The site on this acylphosphatase poses a mixed chemical problem. A helix carrying arginines lies beside a strand rich in aspartates, with aliphatic and aromatic side chains among them, so a binder has to cover greasy surface while accommodating both signs of charge. The binder here is a nanobody.

Target sequence: MLALHLTVSGRVQGVGFRWWAQNTARALGLAGRVRNLPDGRVEIIAQGEPDAVRRLLRFAIEAPTTTSRPGWVDDYDLSWPEPEPGKIGFYAG

Starting nanobody: QVQLQESGGGLVQAGGSLRLTCALSERISSFLSLGWFRQPPGKEREFVASLIVIVDVTHYTDSVKGRFTISRDNAENTLYLQMNSLKTEDTAVYYCAAAGLRASRRSGKYDYWGQGTQVTVSS

The predicted pose of the binder on its target:
């Protein structure tokens, strides 16, 4: 079990990025959430199998996108928090 | 103590190629992000390229896309910058950098820096 806290900046709000993140994370079997931050960034919190978490990270920050990710990502910050037991599903909020 | 040492700089004619080498004193797997930056004469240090180690993702500043390639050799603890189709505006001191806990294109997020190697492109 690995957990990821990722914040991205760029053209990431109002472009379908949260829907892309939700669909991508669900397809990878990850639990967590994605939300717009008041400062224009997007926050992704995801947990699950380590390879799945790493794939989500790769898809979120790679350029060019291989997953039709909308907008673009200029910069990012990430950390590895403790996983939350019993967390299921991935939601946009 | 983490140490980075660049080499491979020099004088080259426009259109030419150089490969910069960065020797790291620690295993590449010890870092989240590796990068190349450059400081043109009289200007601030600027981002050139980065490699996010655990996912093997690369990023480039627009002016070098298609001409420069960042790569690494894990066995030799070495980061490379292959520079092709060099232009006079590529003239700068080039620095390699590493970050243990951050992934970023911003120089302020890198913890460890080399001393730099001069690249001079003549017309």
């Amino acid at each position: 079990m690995l957990a990821l806290h990722l914040t991205v900046s760029g053209r990431v709000q109002g472009v379908g990025f949260r829907w892309w993140a939700q669909n991508t994370a669900r397809a990878l079997g990850l639990a967590g959430r994605v939300r717009n931050l008041p400062d224009g960034r997007v926050e992704i919190i995801a947990q699950g199998e380590p390879d799945a978490v790493r794939r989500l990270l790769r898809f979120a920050i790679e350029a060019p996108t291989t997953t039709s990710r909308p907008g673009w990502v200029d910069d990012y910050d990430l950390s590895w928090p403790e996983p939350e037991p019993g967390k299921i599903g991935f939601y946009a909020g | 103590q983490v140490q980075l040492q660049e080499s491979g700089g020099g004088l080259v004619q426009a259109g030419g190629s150089l490969r910069l080498t960065c020797a790291l004193s620690e295993r590449i797997s010890s870092f989240l992000s590796l990068g190349w930056f450059r400081q043109p004469p009289g200007k601030e240090r600027e981002f050139v390229a980065s490699l996010i180690v655990i996912v093997d993702v690369t990023h480039y500043t627009d002016s070098v896309k298609g001409r420069f390639t960042i790569s690494r050799d894990n066995a030799e603890n070495t980061l490379y910058l292959q520079m092709n189709s060099l232009k006079t505006e590529d003239t700068a001191v080039y620095y390699c950098a590493a970050a243990g806990l951050r992934a970023s294109r911003r120089s302020g997020k890198y913890d460890y820096w080399g001393q730099g190697t001069q690249v001079t492109v003549s017309s």

Numbering runs sequentially along each chain, with no antibody scheme. All structures and outcomes below come from computation, and none has been measured.

In the starting model, the nanobody's CDR2 lies against the target's helix (Arg54, Leu57, Arg58, Ile61), CDR3 follows the target's strand from Asp75 to Leu78, and CDR1 also touches that leucine. Every swap is in the nanobody, and each candidate is built on, and compared with, the best design so far.

I54V shortens a CDR2 isoleucine that rests on the target's Trp80. All told, the variant is predicted to bind about as well, and it is not kept. Valine still reaches the tryptophan and also meets the target's Arg54, so the lost carbon seems dispensable.

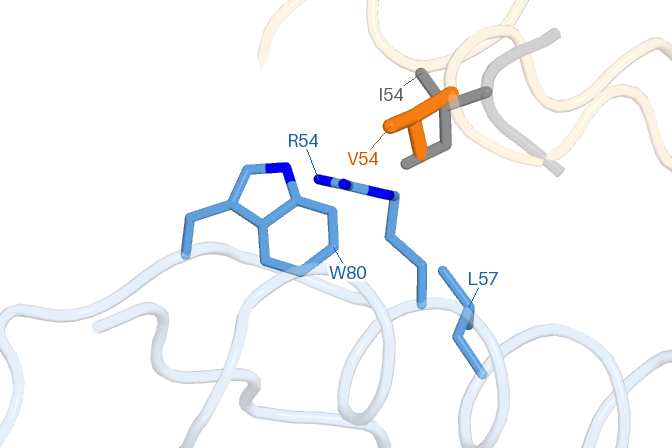
I54V beside the target's Arg54, Leu57 and Trp80, with the old side chain gray, the new one orange and target residues blue. Dashes in these pictures mark polar contacts in a single prediction; some don't hold up in repeat predictions, and the text doesn't count them.

V55R/R105Q changes Val55, which lies against the target's Arg54, Leu57 and Arg58 and makes a backbone hydrogen bond to Arg58, along with CDR3's Arg105, whose backbone bonds to the target's Asp75. What the pair produces is much weaker predicted binding. The model cannot place the nanobody reliably. Putting an arginine among the target's arginines may be costly, though neither swap is isolated.

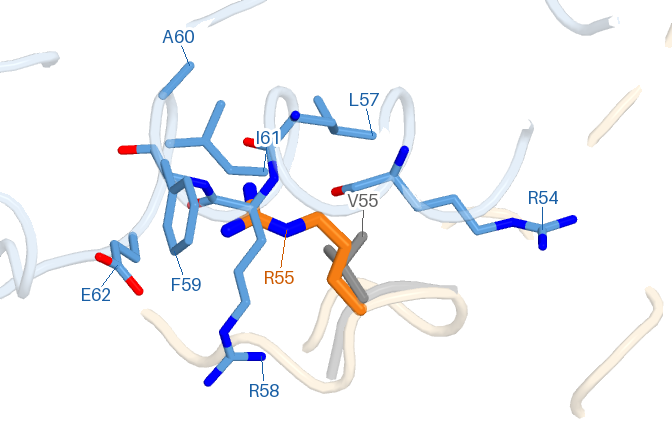
V55R laid onto the earlier pose, near the target's Arg54, Leu57, Arg58 and Ile61.

V55Y alone puts a ring at that same helix contact. Basically, it pushes predicted binding sharply downward. No dependable pose emerges, which suggests too little room for tyrosine.

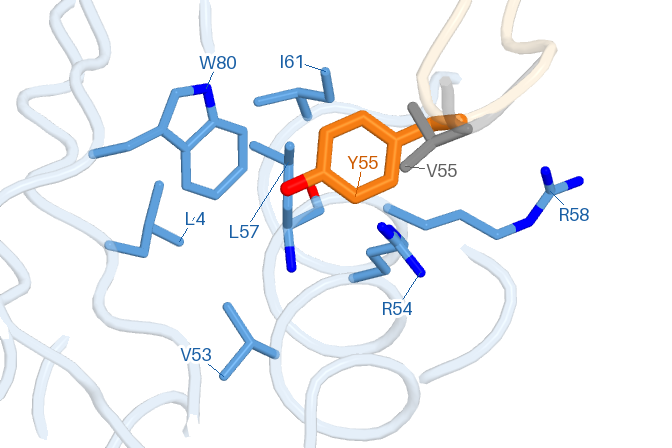
V55Y superimposed on the earlier pose, with the target's Arg54, Leu57, Arg58 and Ile61.

D56W/S104L replaces Asp56, which only grazes the target's Arg58, and Ser104, which hydrogen-bonds to the target's Asp75. All told, this candidate is expected to bind more weakly. Its placement is uncertain. Leucine cannot make serine's side-chain hydrogen bond, but the bulky tryptophan could equally be responsible.

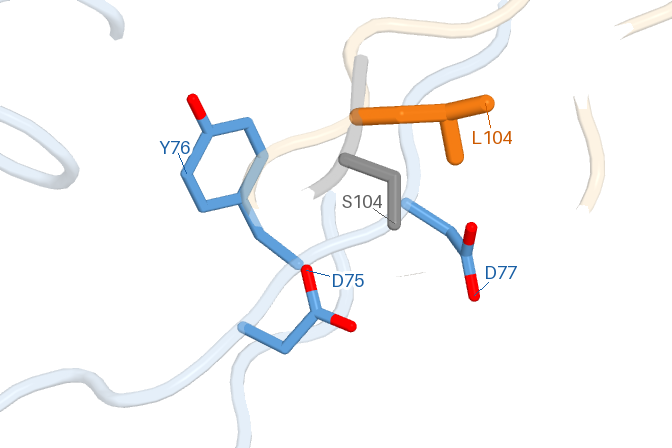
S104L next to the target's Asp75, Tyr76 and Asp77.

L32I/R106K alters CDR1's Leu32, which sits on the target's Leu78, and Arg106, which forms a salt bridge with the target's Asp75. The result is essentially unaltered predicted binding, so the starting design stays. Ile32 touches both Leu78 and Trp80 on the target, while Lys106 hardly reaches Asp75 and Ser104 loses its bond to it. A hydrophobic gain may be offsetting a polar loss.

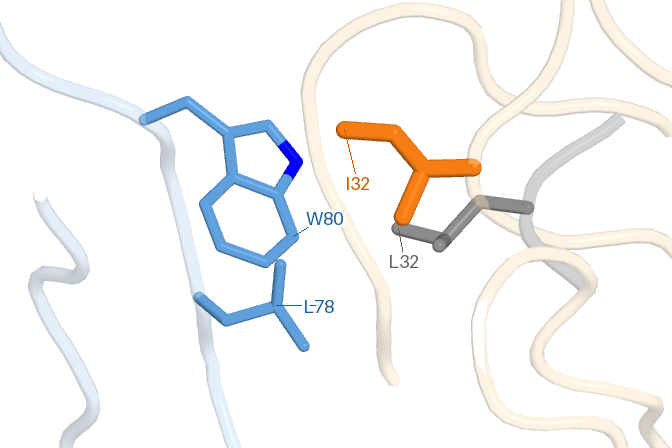
L32I with the target's Leu78 and Trp80.

H59Q/R102L changes CDR2's His59, which leans on the target's Ile61 and Tyr76 and hydrogen-bonds to the former's backbone and to the latter. It also replaces Arg102, which just brushes the target's Asp77. Basically, the pair pushes modelled binding downward. There is no trustworthy pose, but glutamine may be a poor stand-in for a ring that both packs and bonds.

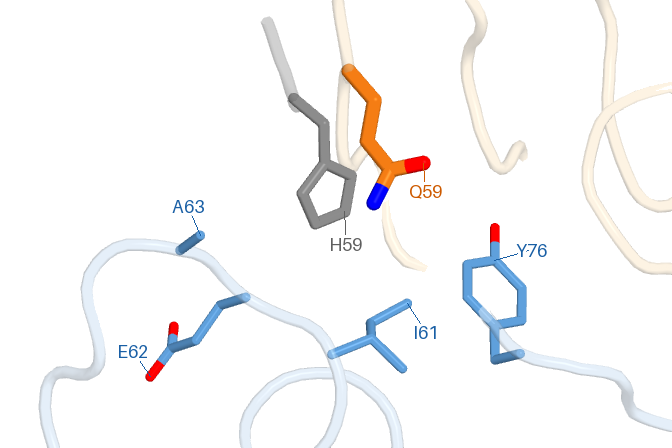
H59Q near the target's Ile61, Glu62 and Tyr76.

H59Y changes that histidine by itself. All told, the variant is predicted to bind more weakly. Again the docking is unsettled. Aromaticity alone is apparently not enough, and histidine's compact size and ring nitrogens probably matter.

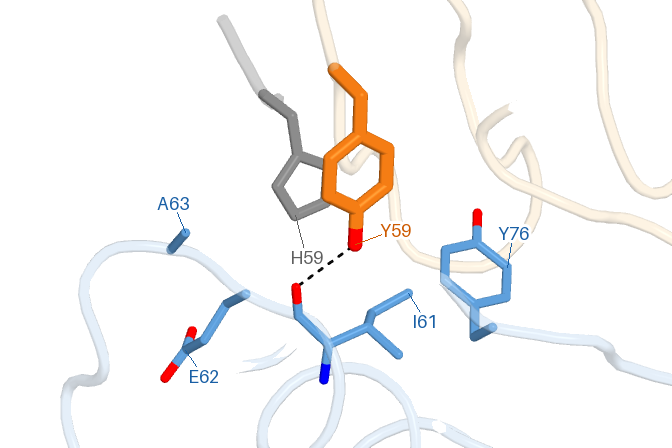
H59Y near the target's Ile61, Glu62 and Tyr76.

S33D/I54V/L101R/R105L involves Ser33, which has no steady contact, Ile54 on the target's Trp80, Leu101 at the fringe of the target's Leu78, and Arg105 with its backbone bond to the target's Asp75. What this set produces is weaker computed binding. The complex is too uncertain to interpret. I54V was neutral alone, so suspicion falls on the other swaps or their combination.

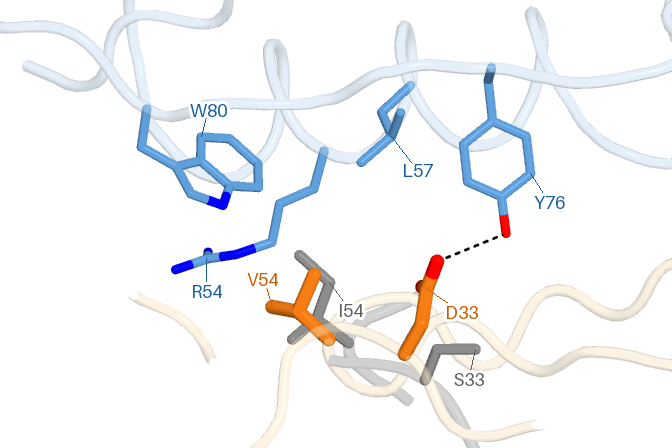
I54V and S33D, with the target's Arg54, Leu57, Tyr76 and Trp80.

I52T/R105L replaces CDR2's Ile52, which contacts the target's Ile61 and Tyr76, and again Arg105 beside the target's Asp75. Basically, the pair pushes predicted binding upward, and it becomes the best design so far. Thr52 keeps both contacts and adds a hydrogen bond to Tyr76. Leu105 retains the backbone bond and now lies against Asp75 and Tyr76. The nanobody gives up His59's bond to Tyr76, as well as Ser104's bond and Arg106's salt bridge to Asp75. Better engagement of the tyrosine plausibly outweighs those losses, though the credit cannot be divided.

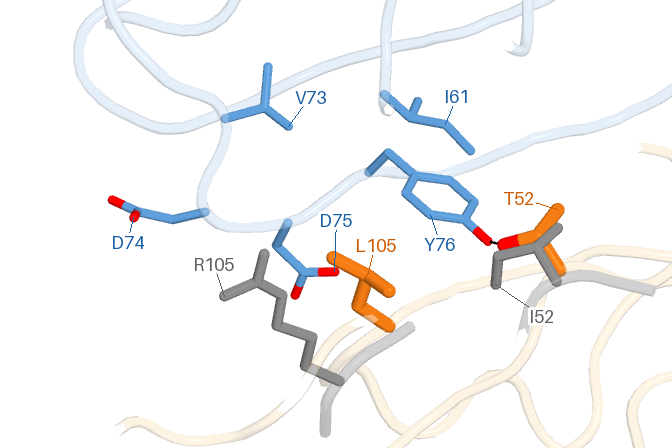
R105L and I52T around the target's Ile61, Asp75 and Tyr76.

S30R/V55I/S107A/K109S changes Ser30, which makes no lasting contact, Val55 on the helix, and Ser107 and Lys109, which now only skim the target's Asp75 and Asp77, respectively. All told, this candidate is predicted to bind more strongly, and all four swaps carry forward. Ile55 preserves valine's contacts and extends to the target's Ile61, which the nanobody's Thr52 and Val57 release. The other three new residues have no steady contact. In CDR3, Arg106 regains its salt bridge to the target's Asp75, Arg102 forms one with Asp77, and Ser104 settles against Asp77. Either a fuller fit on the helix or a resettled CDR3 could explain the gain.

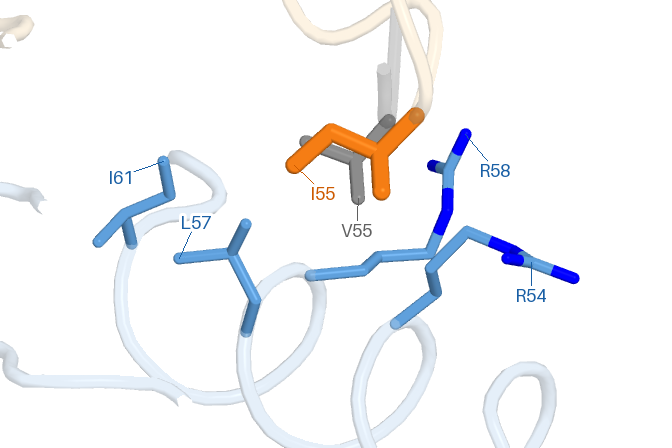
V55I against the target's Arg54, Leu57, Arg58 and Ile61.

S33N lengthens a CDR1 serine that has no steady partner. What it produces is tighter predicted binding, making this the best design so far. Asn33 hydrogen-bonds to the target's Tyr76, although Arg102 loses its salt bridge. The amide probably reaches a partner that serine is too short for.

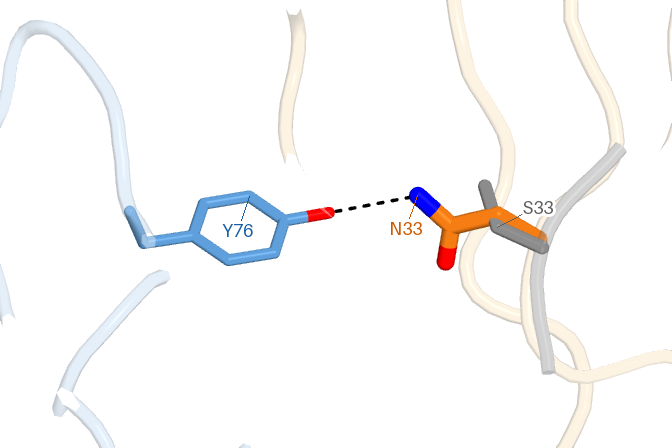
S33N with the target's Tyr76.

I55W enlarges the residue that now touches the target's Arg54, Leu57, Arg58 and Ile61. Basically, it sends predicted binding far downward. The model finds no convincing arrangement, and as with tyrosine, crowding is the likely cause.

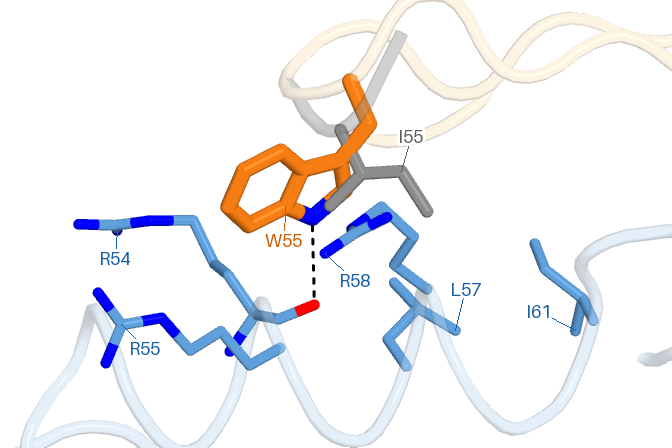
I55W among the target's Arg54, Leu57, Arg58 and Ile61.

I55L keeps the size of that helix contact but moves its branch point. All told, the variant is expected to bind much more weakly. No reliable pose results. Since bulk cannot explain this, the position seems to need branching at the beta carbon, which valine and isoleucine share.

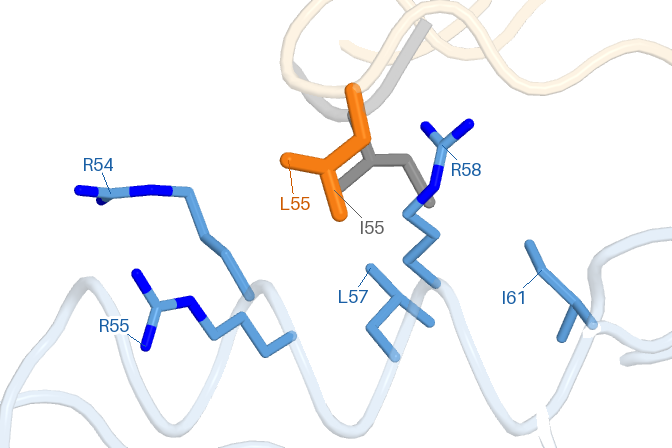
I55L laid onto the earlier pose, by the target's Arg54, Leu57, Arg58 and Ile61.

N33I/L105A replaces Asn33, which bonds to the target's Tyr76, and Leu105, which covers the target's Asp75 and Tyr76. What the pair produces is far weaker modelled binding. The binding mode is unresolved, but isoleucine has no polar group and alanine little reach, so both holds on the tyrosine are presumably weakened.

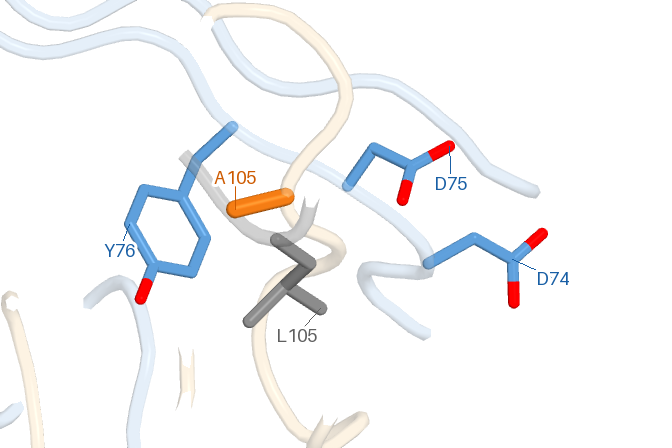
L105A beside the target's Asp74, Asp75 and Tyr76.

L105A/R106I trims the same leucine and replaces Arg106, which at this point forms salt bridges with the target's Asp75 and Asp77. Basically, the pair pushes predicted binding steeply downward. The nanobody has no clear placement. Losing packing and charge pairing together is a plausible reason, with the share of each unknown.

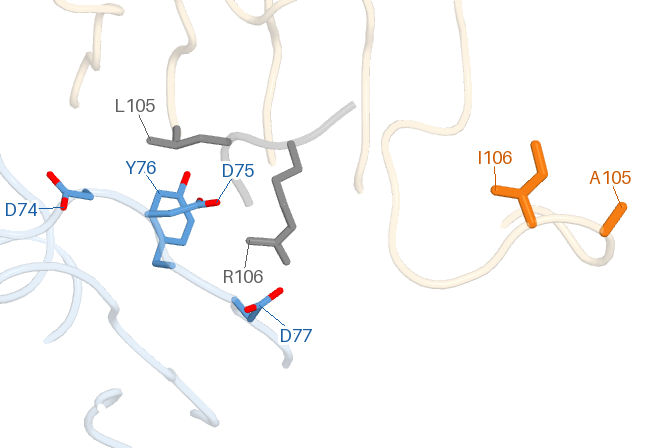
R106I and L105A overlaid on the earlier pose, along the target's Asp75, Tyr76 and Asp77.

T52I/L105R restores two starting residues in place of Thr52, which bonds to the target's Tyr76, and Leu105, which rests on it and on Asp75. All told, the variant is predicted to bind much more weakly. Ile52 contacts the target's Ile61 and Tyr76 without a hydrogen bond, and Arg105 leaves the tyrosine, touching Asp75 and bonding to the backbone of Asp74. The nanobody's His59 gains contact with Tyr76, but Asn33 loses its bond there and Arg106 no longer packs against Asp75. This supports the idea that the hydrogen bonds to the tyrosine matter.

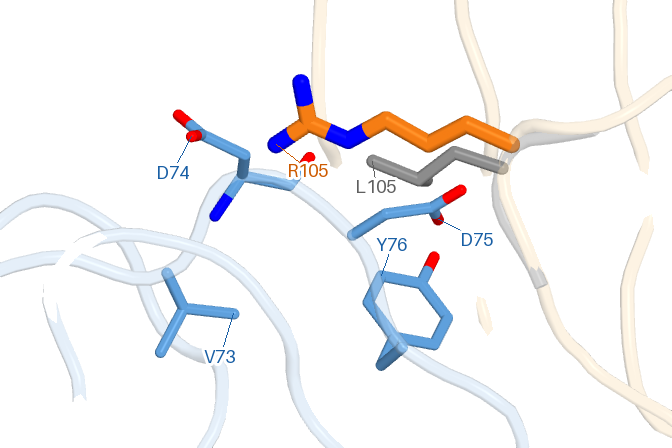
L105R with the target's Asp74, Asp75 and Tyr76.

D56E/H59A/A103W/R106I changes Asp56 at the edge of the target's Arg58, His59 on its Ile61, Ala103, which touches its Leu78 and pairs with it backbone to backbone, and the salt-bridging Arg106. What the set produces is much weaker computed binding. No firm pose is found. Tryptophan could disrupt the close backbone pairing, but the lost histidine and arginine are also suspects.

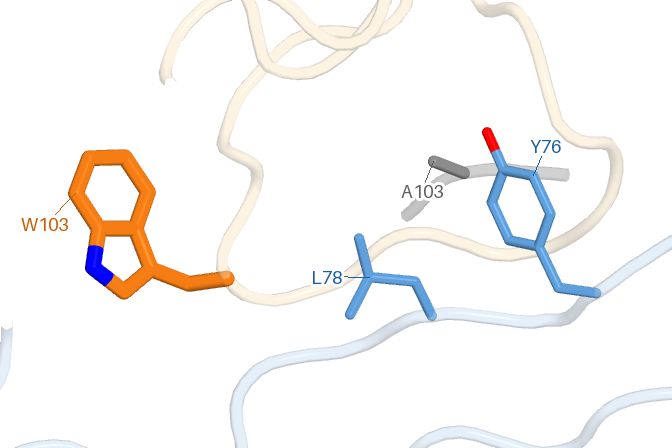
A103W placed on the earlier pose, near the target's Tyr76 and Leu78.

T52Y replaces the threonine bonded to the target's Tyr76 with a larger hydroxyl-bearing residue. Basically, it drives predicted binding far downward. The model cannot settle on a complex. A hydroxyl at the end of a ring probably overshoots a space that accepts threonine or isoleucine.

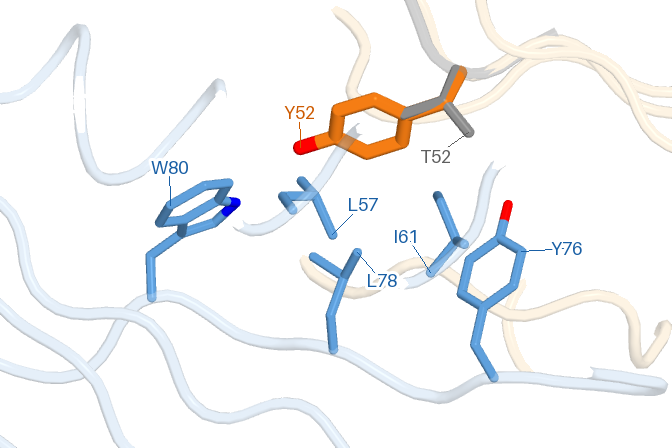
T52Y amid the target's Leu57, Ile61, Tyr76, Leu78 and Trp80.

N33M/S104Y changes Asn33, bonded to the target's Tyr76, and Ser104, lying against the target's Asp77. All told, this candidate is expected to bind far more weakly. Its pose is in doubt. Methionine cannot reproduce the amide's bond, and tyrosine may crowd the strand, so either could contribute.

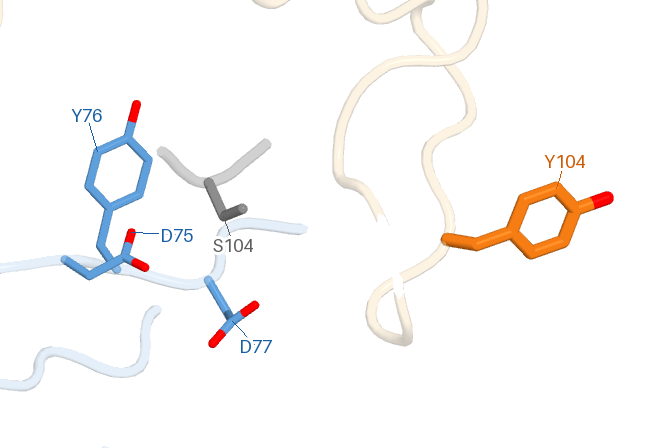
S104Y superimposed on the earlier pose, beside the target's Asp75, Tyr76 and Asp77.

The best design overall carries S30R/S33N/I52T/V55I/R105L/S107A/K109S. It is predicted to bind far better than the start, with moderate confidence in the modelled interface.

Final nanobody: QVQLQESGGGLVQAGGSLRLTCALSERISRFLNLGWFRQPPGKEREFVASLTVIIDVTHYTDSVKGRFTISRDNAENTLYLQMNSLKTEDTAVYYCAAAGLRASLRAGSYDYWGQGTQVTVSS

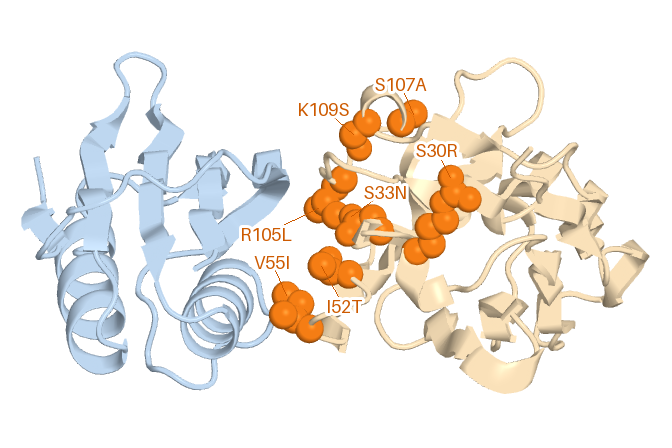
The whole final complex, with the target pale blue, the nanobody pale orange and side chains that differ from the start as orange spheres.

The predictions favor surrounding the target's Tyr76 with compact hydrogen-bonding side chains, Asn33 and Thr52, plus the hydrophobic Leu105. Of these, only Asn33 has its benefit shown in isolation. On the target's helix, they favor a beta-branched residue at nanobody position 55 and histidine at 59. The target's Leu78 and Trp80 suit aliphatic side chains at 32 and 54, where modest variation is tolerated. Along the acidic strand, the best model keeps small residues at 103 and 104 and an arginine at 106 that spans the target's Asp75 and Asp77.

The clearest things to avoid are leucine or large aromatics at nanobody position 55 and tyrosine at 52 or 59. Bulk at 103 or 104, nonpolar residues at 33 or 106, and alanine at 105 also look unfavorable, although that evidence comes only from combined swaps.